Biochemist: This site on sulfate adenylyltransferase from Gammaproteobacteria has aromatic and aliphatic side chains on its strands, with charged groups close by. How does a 64-residue minibinder cover the greasy part while satisfying the charges?

The target sequence is: MAVEKQYGEKARLRLLYWEKILNLPPDTPETDKLRKVNLFFNRAQFVSDIEHWGKADYWATPVELLTTNGGDCEDFSLAKYFTLRNLGIPDGKLRVTYVKALSLNQAHMVLAYYPTPDADPLILDNLTNEIKPASQRPDLYPVYSFNGSGLWLSRQKSQGRLVGTADKLDQWRQFKARLKTQLLKRSNLLGL

The starting binder is: SDPDLEVAVEMMMGFAFKALKRRHPDAELTPRIERALRAGAIELFEGDPDYTQEDIIRDAEKYL

Modelled complex:
């Protein structure tokens, strides 16, 4: 029980529940997938230590987030992104989006879901369980966004300007590499 | 200039300075460091497609 020995029974249960989320039936409506994933990550670990990593700009994998029961806005947004991708939501519908949170005057990260390319996207935010369209989140000013295929400078209008790939972001490359390794070793993490 | 670019550059400068400080805990945001971070952030969003976040930090280290 490698995870249980190192991080306790609650960490193992969080990883087991994440596996249940990953195994939702393929015909689950996309909006139900969004709601379940948002609620899971927002509730499962948000009640504890936010100074967790000792590192600014560390992008935790979903495994790291769940085993250590904490993270910042990047960690939650990336965990939701990856989980929804594994639930079959196409990459083109998702953008991990850096915003200026105007009420906090801070950089913040959210996940944007576009049901169609020109839609007012739905925002998944670790600060609220409520999923609202971006037009109903005037507290957030979008700055730049990315997914597996691109990096965009966000514009007020829809698509933004393509400026390269997310591989320009060092933490993105590192996140992908760690997650790949951790998923290959998932049975060992669970003590199976 | 493009106001969306300006906000993106300022945000990336912040991330880059945090990363610089992690590697060099005594680093300060001097005017020379600030200019280097700004030039790098602009290059990331508008310049060479192969220019990365690590390049911003590396270029700023020249002014420590």
């Amino acid at each position: 029980m490698a995870v249980e020995k190192q991080y306790g029974e609650k960490a193992r249960l969080r990883l087991l529940y994440w596996e249940k989320i990953l195994n939702l039936p393929p015909d689950t409506p996309e909006t139900d997938k969004l709601r379940k994933v948002n609620l899971f990550f927002n509730r499962a670990q948000f009640v504890s230590d936010i100074e967790h990593w000792g590192k600014a700009d560390y992008w935790a994998t979903p495994v790291e987030l769940l085993t250590t029961n904490g993270g910042d806005c990047e960690d939650f947004s990336l965990a939701k992104y990856f989980t929804l991708r594994n639930l079959g939501i196409p990459d083109g519908k998702l953008r991990v989006t850096y915003v200026k949170a105007l009420s906090l005057n801070q950089a913040h990260m959210v996940l944007a879901y576009y049901p169609t390319p020109d839609a007012d996207p739905l925002i998944l935010d670790n600060l609220t369980n409520e999923i609202k369209p971006a037009s109903q989140r005037p507290d957030l000013y979008p700055v730049y966004s990315f997914n597996g295929s691109g990096l965009w400078l966000s514009r007020q209008k829809s698509q933004g300007r393509l400026v390269g790939t997310a591989d320009k972001l060092d933490q993105w490359r590192q996140f992908k590499a760690r997650l790949k390794t951790q998923l290959l070793k998932r049975s060992n993490l669970l003590g199976l | 200039s493009d106001p969306d670019l300006e906000v993106a550059v300022e945000m990336m400068m912040g991330f880059a300075f945090k990363a610089l400080k992690r590697r060099h805990p005594d680093a300060e945001l001097t005017p020379r460091i600030e200019r280097a971070l700004r030039a790098g952030a602009i290059e990331l969003f508008e310049g060479d497609p192969d220019y990365t976040q690590e390049d911003i930090i590396r270029d700023a280290e020249k002014y420590l």

Structural biologist: We can follow the replacements made in the binder, judging each round against the running best. All the complexes are modelled, so structures and outcomes alike are predictions rather than measurements.

Biochemist: The first round is L5F+E46W. Binder L5 rests against target L153, and E46 forms a salt bridge with target R161. Would this variant be expected to hurt the binder's grip?

Structural biologist: Yes, it is predicted to weaken binding. The variant has no reliable placement on the target, so I can only suspect the loss of the charge pair or the added bulk.

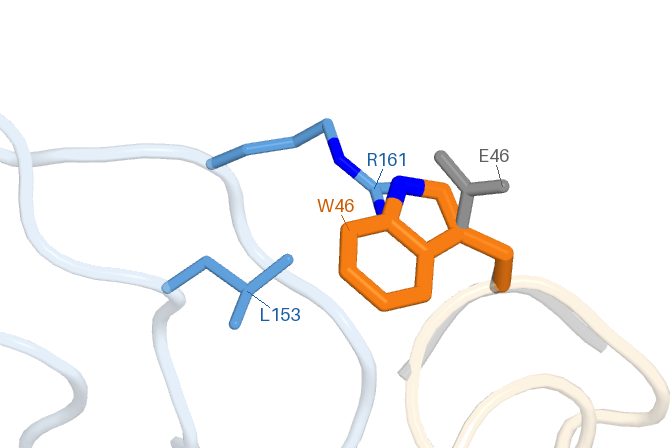
E46W is shown near target L153 and R161, with the old side chain gray, the new one orange and target residues blue. Dashes in these pictures mark polar contacts in a single prediction; the text counts only contacts that most of the models share.

Biochemist: In D2N+E46F, binder D2 starts out grazing target R155, and E46 again pairs with target R161. Is the binder improved?

Structural biologist: It appears not; predicted binding worsens, and the pose is uncertain. Both rounds put an aromatic ring at position 46, hinting that target R161 prefers a polar partner.

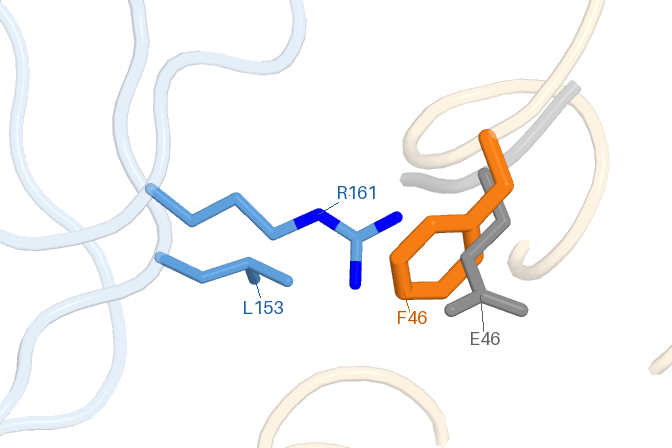
E46F is shown with target L153 and R161.

Biochemist: Binder R22 just reaches target K55 and A56, while L44 lies against target K168 and hydrogen-bonds to it through the backbone. What's the likely effect of R22Q+L44Q?

Structural biologist: Likely a loss in computed binding. Yet Q22 hydrogen-bonds to the target backbone at G54 and A56, and Q44 adds a bond to that of K168. Perhaps these bonds, which compete with water, cannot repay the leucine's lost packing.

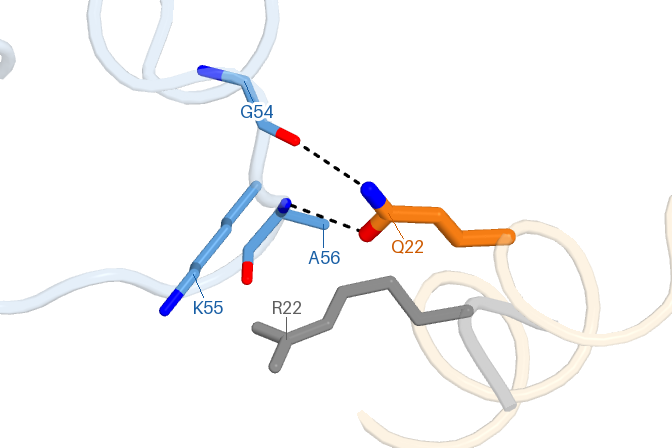
R22Q is shown with target G54, K55 and A56.

Biochemist: Next is L5K+F45S+Q53E. Binder L5 and F45 touch target L153 and Y144 respectively, while Q53 lies against target L169 and bonds to the backbone on either side. Does this leave predicted binding unchanged?

Structural biologist: No, it goes down sharply, and no dependable pose emerges. Two hydrophobic contacts become polar and an acid is introduced near target D170, any of which could hurt.

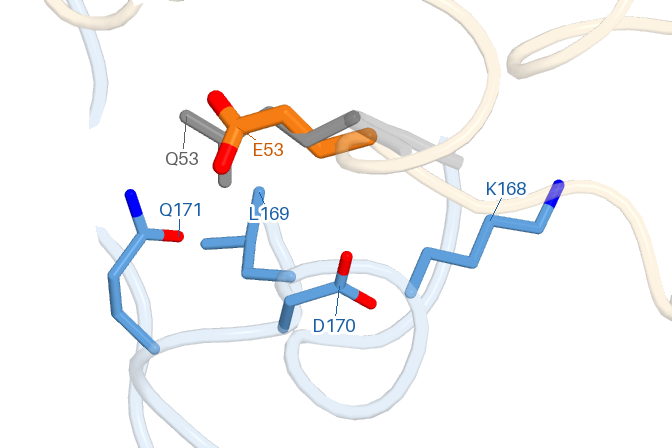
Q53E is shown with target K168, L169, D170 and Q171.

Biochemist: Binder F15 sits against target Y98 and A107, and F45 against target Y144. Should F15W+F45Y be avoided?

Structural biologist: Yes, predicted binding drops steeply. With no trustworthy pose, I can only infer that at least one position has little tolerance for a larger or more polar ring.

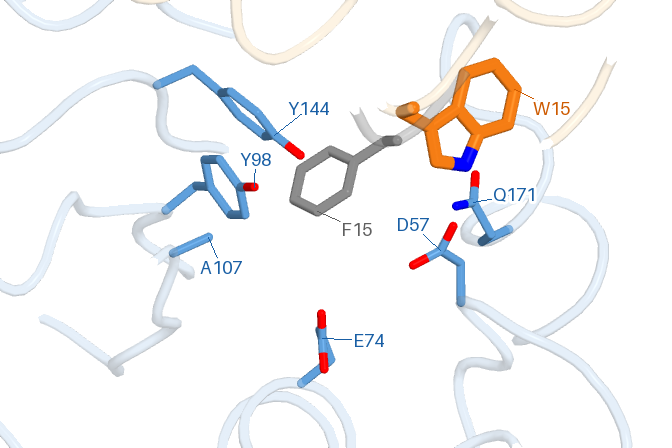
F15W is shown amid target residues including Y98, A107 and Y144.

Biochemist: R22K+F45Q alters the light touch on target K55 and A56 and the ring against target Y144. Does it gain or lose predicted affinity?

Structural biologist: It loses a great deal, and its placement is unresolved. Every replacement of binder F45 so far accompanies a large loss, suggesting that phenylalanine matters, though none changes it alone.

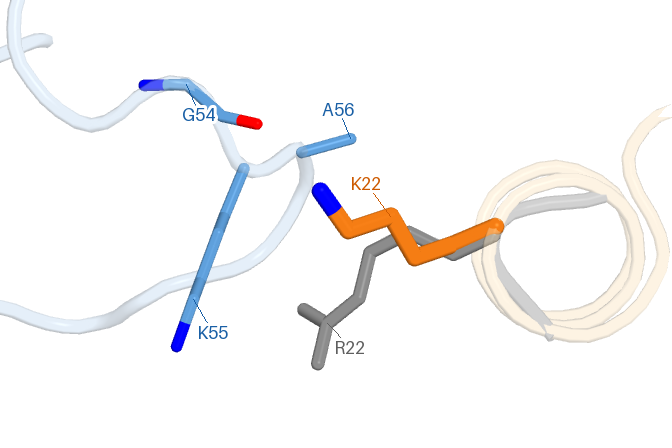
R22K is shown near target G54, K55 and A56, with the variant laid onto the earlier design's pose.

Biochemist: Binder V7 contacts target Y141 and V143, while Y63 has no lasting contact. Would V7A+Y63E hurt the modelled grip?

Structural biologist: No, it is predicted to improve it, and this becomes the running best. A7 only brushes those two residues and E63 finds no steady partner, so the contacts don't explain the gain.

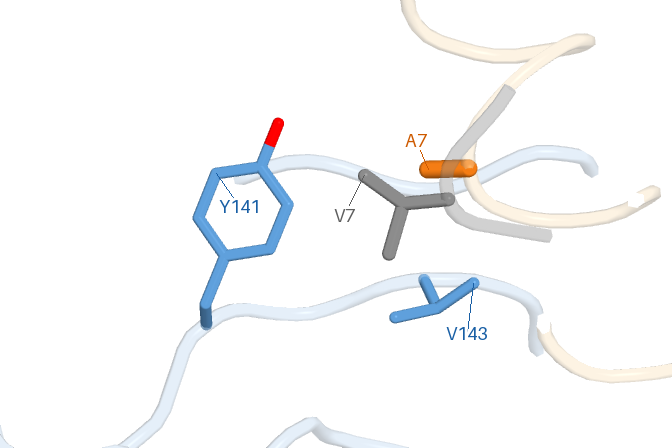
V7A is shown with target Y141 and V143.

Biochemist: On that background comes E6Q+A19R+E46N. Binder E6 and A19 make no consistent contact, and E46 has its bridge to target R161. Is the binder improved?

Structural biologist: It appears so in the predictions, and all three carry forward. R19 forms a salt bridge with target D170 and a hydrogen bond with Q171. Binder N46 hydrogen-bonds to target R161, D4 now meets target S154, and Q6 stays unengaged. The new charge pair plausibly helps, and position 46 apparently can do without a charge.

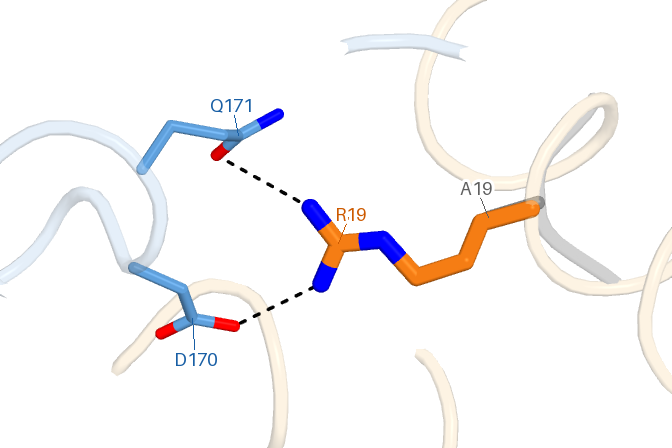
A19R is shown with target D170 and Q171.

Biochemist: What's the likely effect of D4N+A8V+R19V? Binder D4 touches target S154, A8 sits against target Y144, and R19 holds target D170 and Q171.

Structural biologist: Likely a large loss in computed binding, with no convincing pose. Valine cannot supply the arginine's polar contacts, and at position 8 its branching may crowd target Y144.

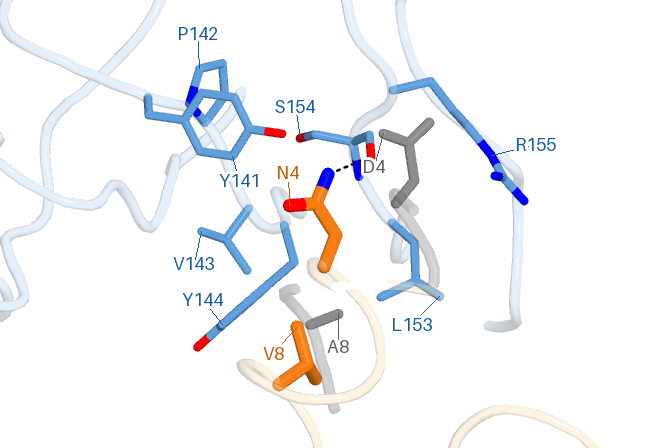
D4N+A8V is shown with target residues including V143, Y144 and S154.

Biochemist: Binder A7 skims target V143, and T52 leans on target K168. Does A7F+T52E leave predicted binding unchanged?

Structural biologist: No, it falls a long way. F7 meets target Y141, E52 bridges to target R173, and D4 bridges to target R155. But binder D48 and Q53 lose hydrogen bonds to target K168 and D170 respectively, and D4 leaves target S154. The new contacts may come at the price of a poorer overall fit.

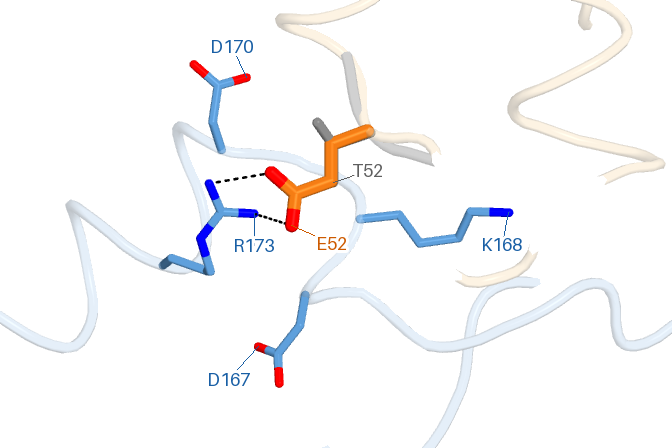
T52E is shown with target D167, K168, D170 and R173.

Biochemist: Binder A8 contacts target Y144, and F15 covers target Y98 and A107. Should A8S+F15N be avoided?

Structural biologist: Yes, expected binding drops heavily. S8 hydrogen-bonds to the backbone of target V143, and N15 to target Y144. N15 still touches target Y98 but no longer A107, so polar bonds seem a poor exchange for a buried ring.

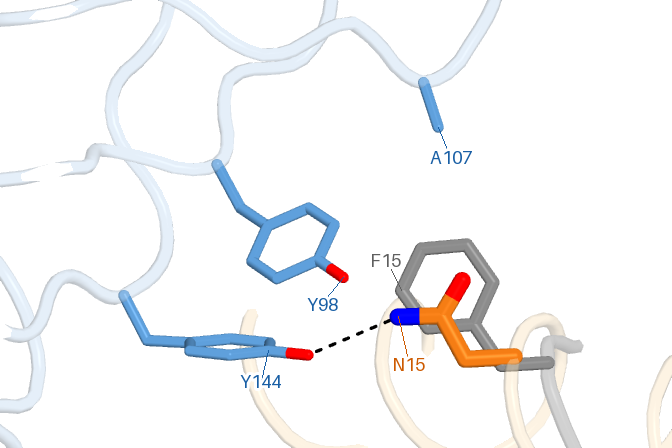
F15N is shown with target Y98, A107 and Y144.

Biochemist: Now D4E+L44F. Binder D4 rests on target S154, and the L44 backbone bonds to target K168. Does this gain or lose predicted affinity against the running best?

Structural biologist: It gains a great deal and becomes the running best. E4 lies along target R155, forms a salt bridge with it and bonds to the backbone of target Q156. F44 keeps the backbone bond and nestles against target L151 and K168. Binder D2 also pairs with target R155, while the F45 and Y51 backbones bond to target R161 and K168 respectively. The longer acid and broader hydrophobic face may both contribute.

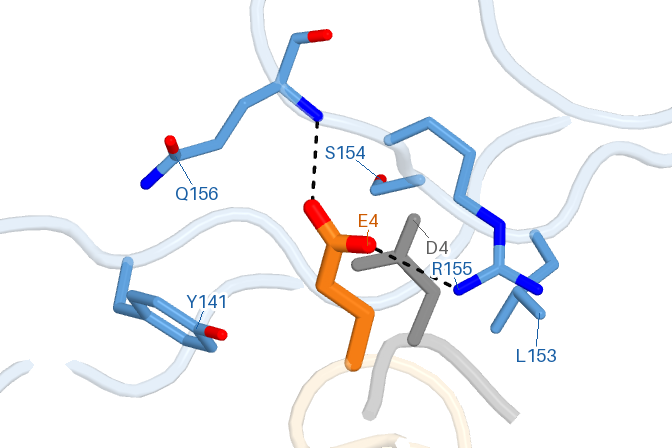
D4E is shown with target residues including S154, R155 and Q156.

Biochemist: Binder E4 now holds target R155 and Q156, while A8 scarcely reaches target V143 and L153. Would E4Q+A8S hurt the modelled grip?

Structural biologist: Yes, binding is predicted to weaken. Q4 bonds to the target backbone at P142 and S154, and S8 at V143. Glutamine has glutamate's length without its charge, which points to the missing salt bridge, though the serine may share the blame.

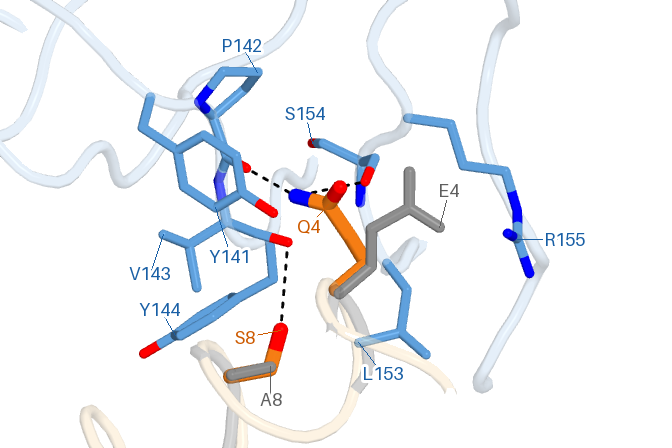
E4Q+A8S is shown with target residues including P142, V143, S154 and R155.

Biochemist: Binder F44 lies against target L151 and K168, and the D48 backbone bonds to that same lysine. Is the binder improved by F44Q+D48E?

Structural biologist: It appears not; predicted binding worsens greatly. Q44 retains only the backbone bond, E48 hardly meets target K168, and binder M12 loses target Y144, among other shifts. Glutamine at 44 again gives up packing, suggesting that this spot favors a hydrophobic side chain.

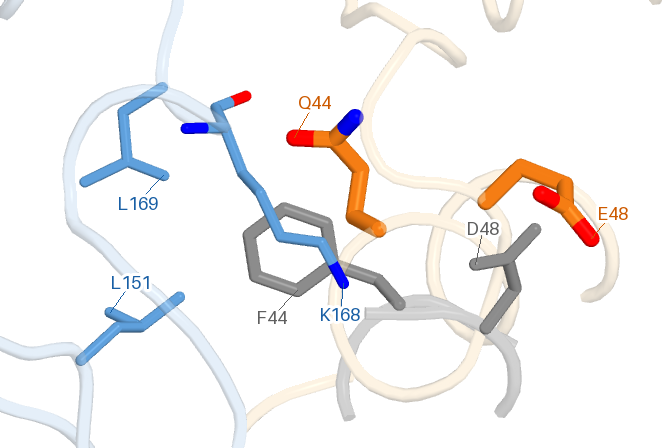
F44Q+D48E is shown with target L151, K168 and L169.

Biochemist: What's the likely effect of E4D+N46I? Binder E4 engages target R155 and Q156, and N46 hydrogen-bonds to target R161.

Structural biologist: Likely a large loss in computed binding. D4 keeps the salt bridge but loses the packing and the bond to target Q156. I46 merely grazes target R161 and V163, and binder D2, F45 and D48 each lose a polar contact. Shorter reach at 4 and a nonpolar group facing arginine could both be costly.

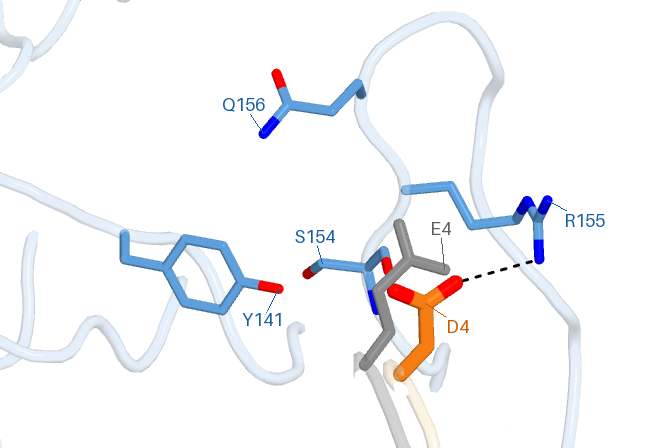
E4D is shown with target Y141, S154, R155 and Q156.

Biochemist: E4M+T52W replaces that same glutamate on target R155 and Q156, plus the threonine against target K168. Does it leave predicted binding unchanged?

Structural biologist: No, it goes far down. M4 touches target Y141 and S154, and W52 spreads over target K168 and R173, while binder E54 loses its backbone bond to target D170. The added nonpolar contact probably cannot make up for the polar links lost.

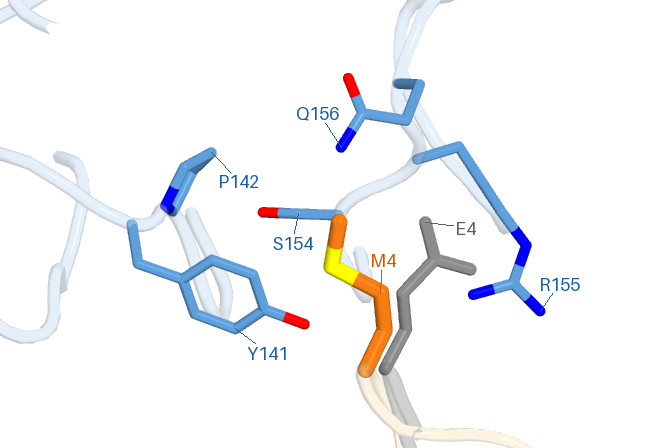
E4M is shown with target residues including Y141, S154 and R155.

Biochemist: Which design comes out best overall?

Structural biologist: The one carrying D4E+E6Q+V7A+A19R+L44F+E46N+Y63E. It is predicted to bind far better than the start, with a confidently modelled interface.

Its sequence is: SDPELQAAVEMMMGFAFKRLKRRHPDAELTPRIERALRAGAIEFFNGDPDYTQEDIIRDAEKEL

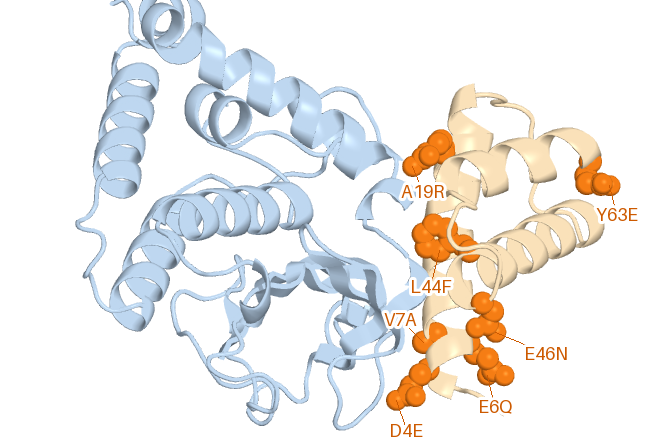
The whole final complex is shown with the target pale blue, the binder pale orange and side chains that differ from the start as orange spheres.

Biochemist: So what does this target want from a binder?

Structural biologist: The predictions favor a hydrophobic centre. Binder M11 and F15 cover target Y98 and A107, M12 and F45 meet target Y144, L5 meets target L153, and F44 lies on target L151 and K168.

Around it they favor matched polar partners: glutamate at binder position 4, with D2, for target R155; arginine at 19 for target D170 and Q171; and a hydrogen-bonding residue such as asparagine at 46 for target R161. The binder stretch from D48 to E54 holds target K168 to D170 largely through backbone bonds, so its shape seems worth preserving, as do the small alanines at binder positions 7 and 8.

They disfavor replacing binder F15 or F45, glutamine at 44, hydrophobic groups at 46, uncharged residues at 4, and glutamate or tryptophan at 52. Since every round combines replacements, each of these preferences is an inference. Several losing variants add hydrogen bonds or salt bridges, so weigh any new contact against what it displaces.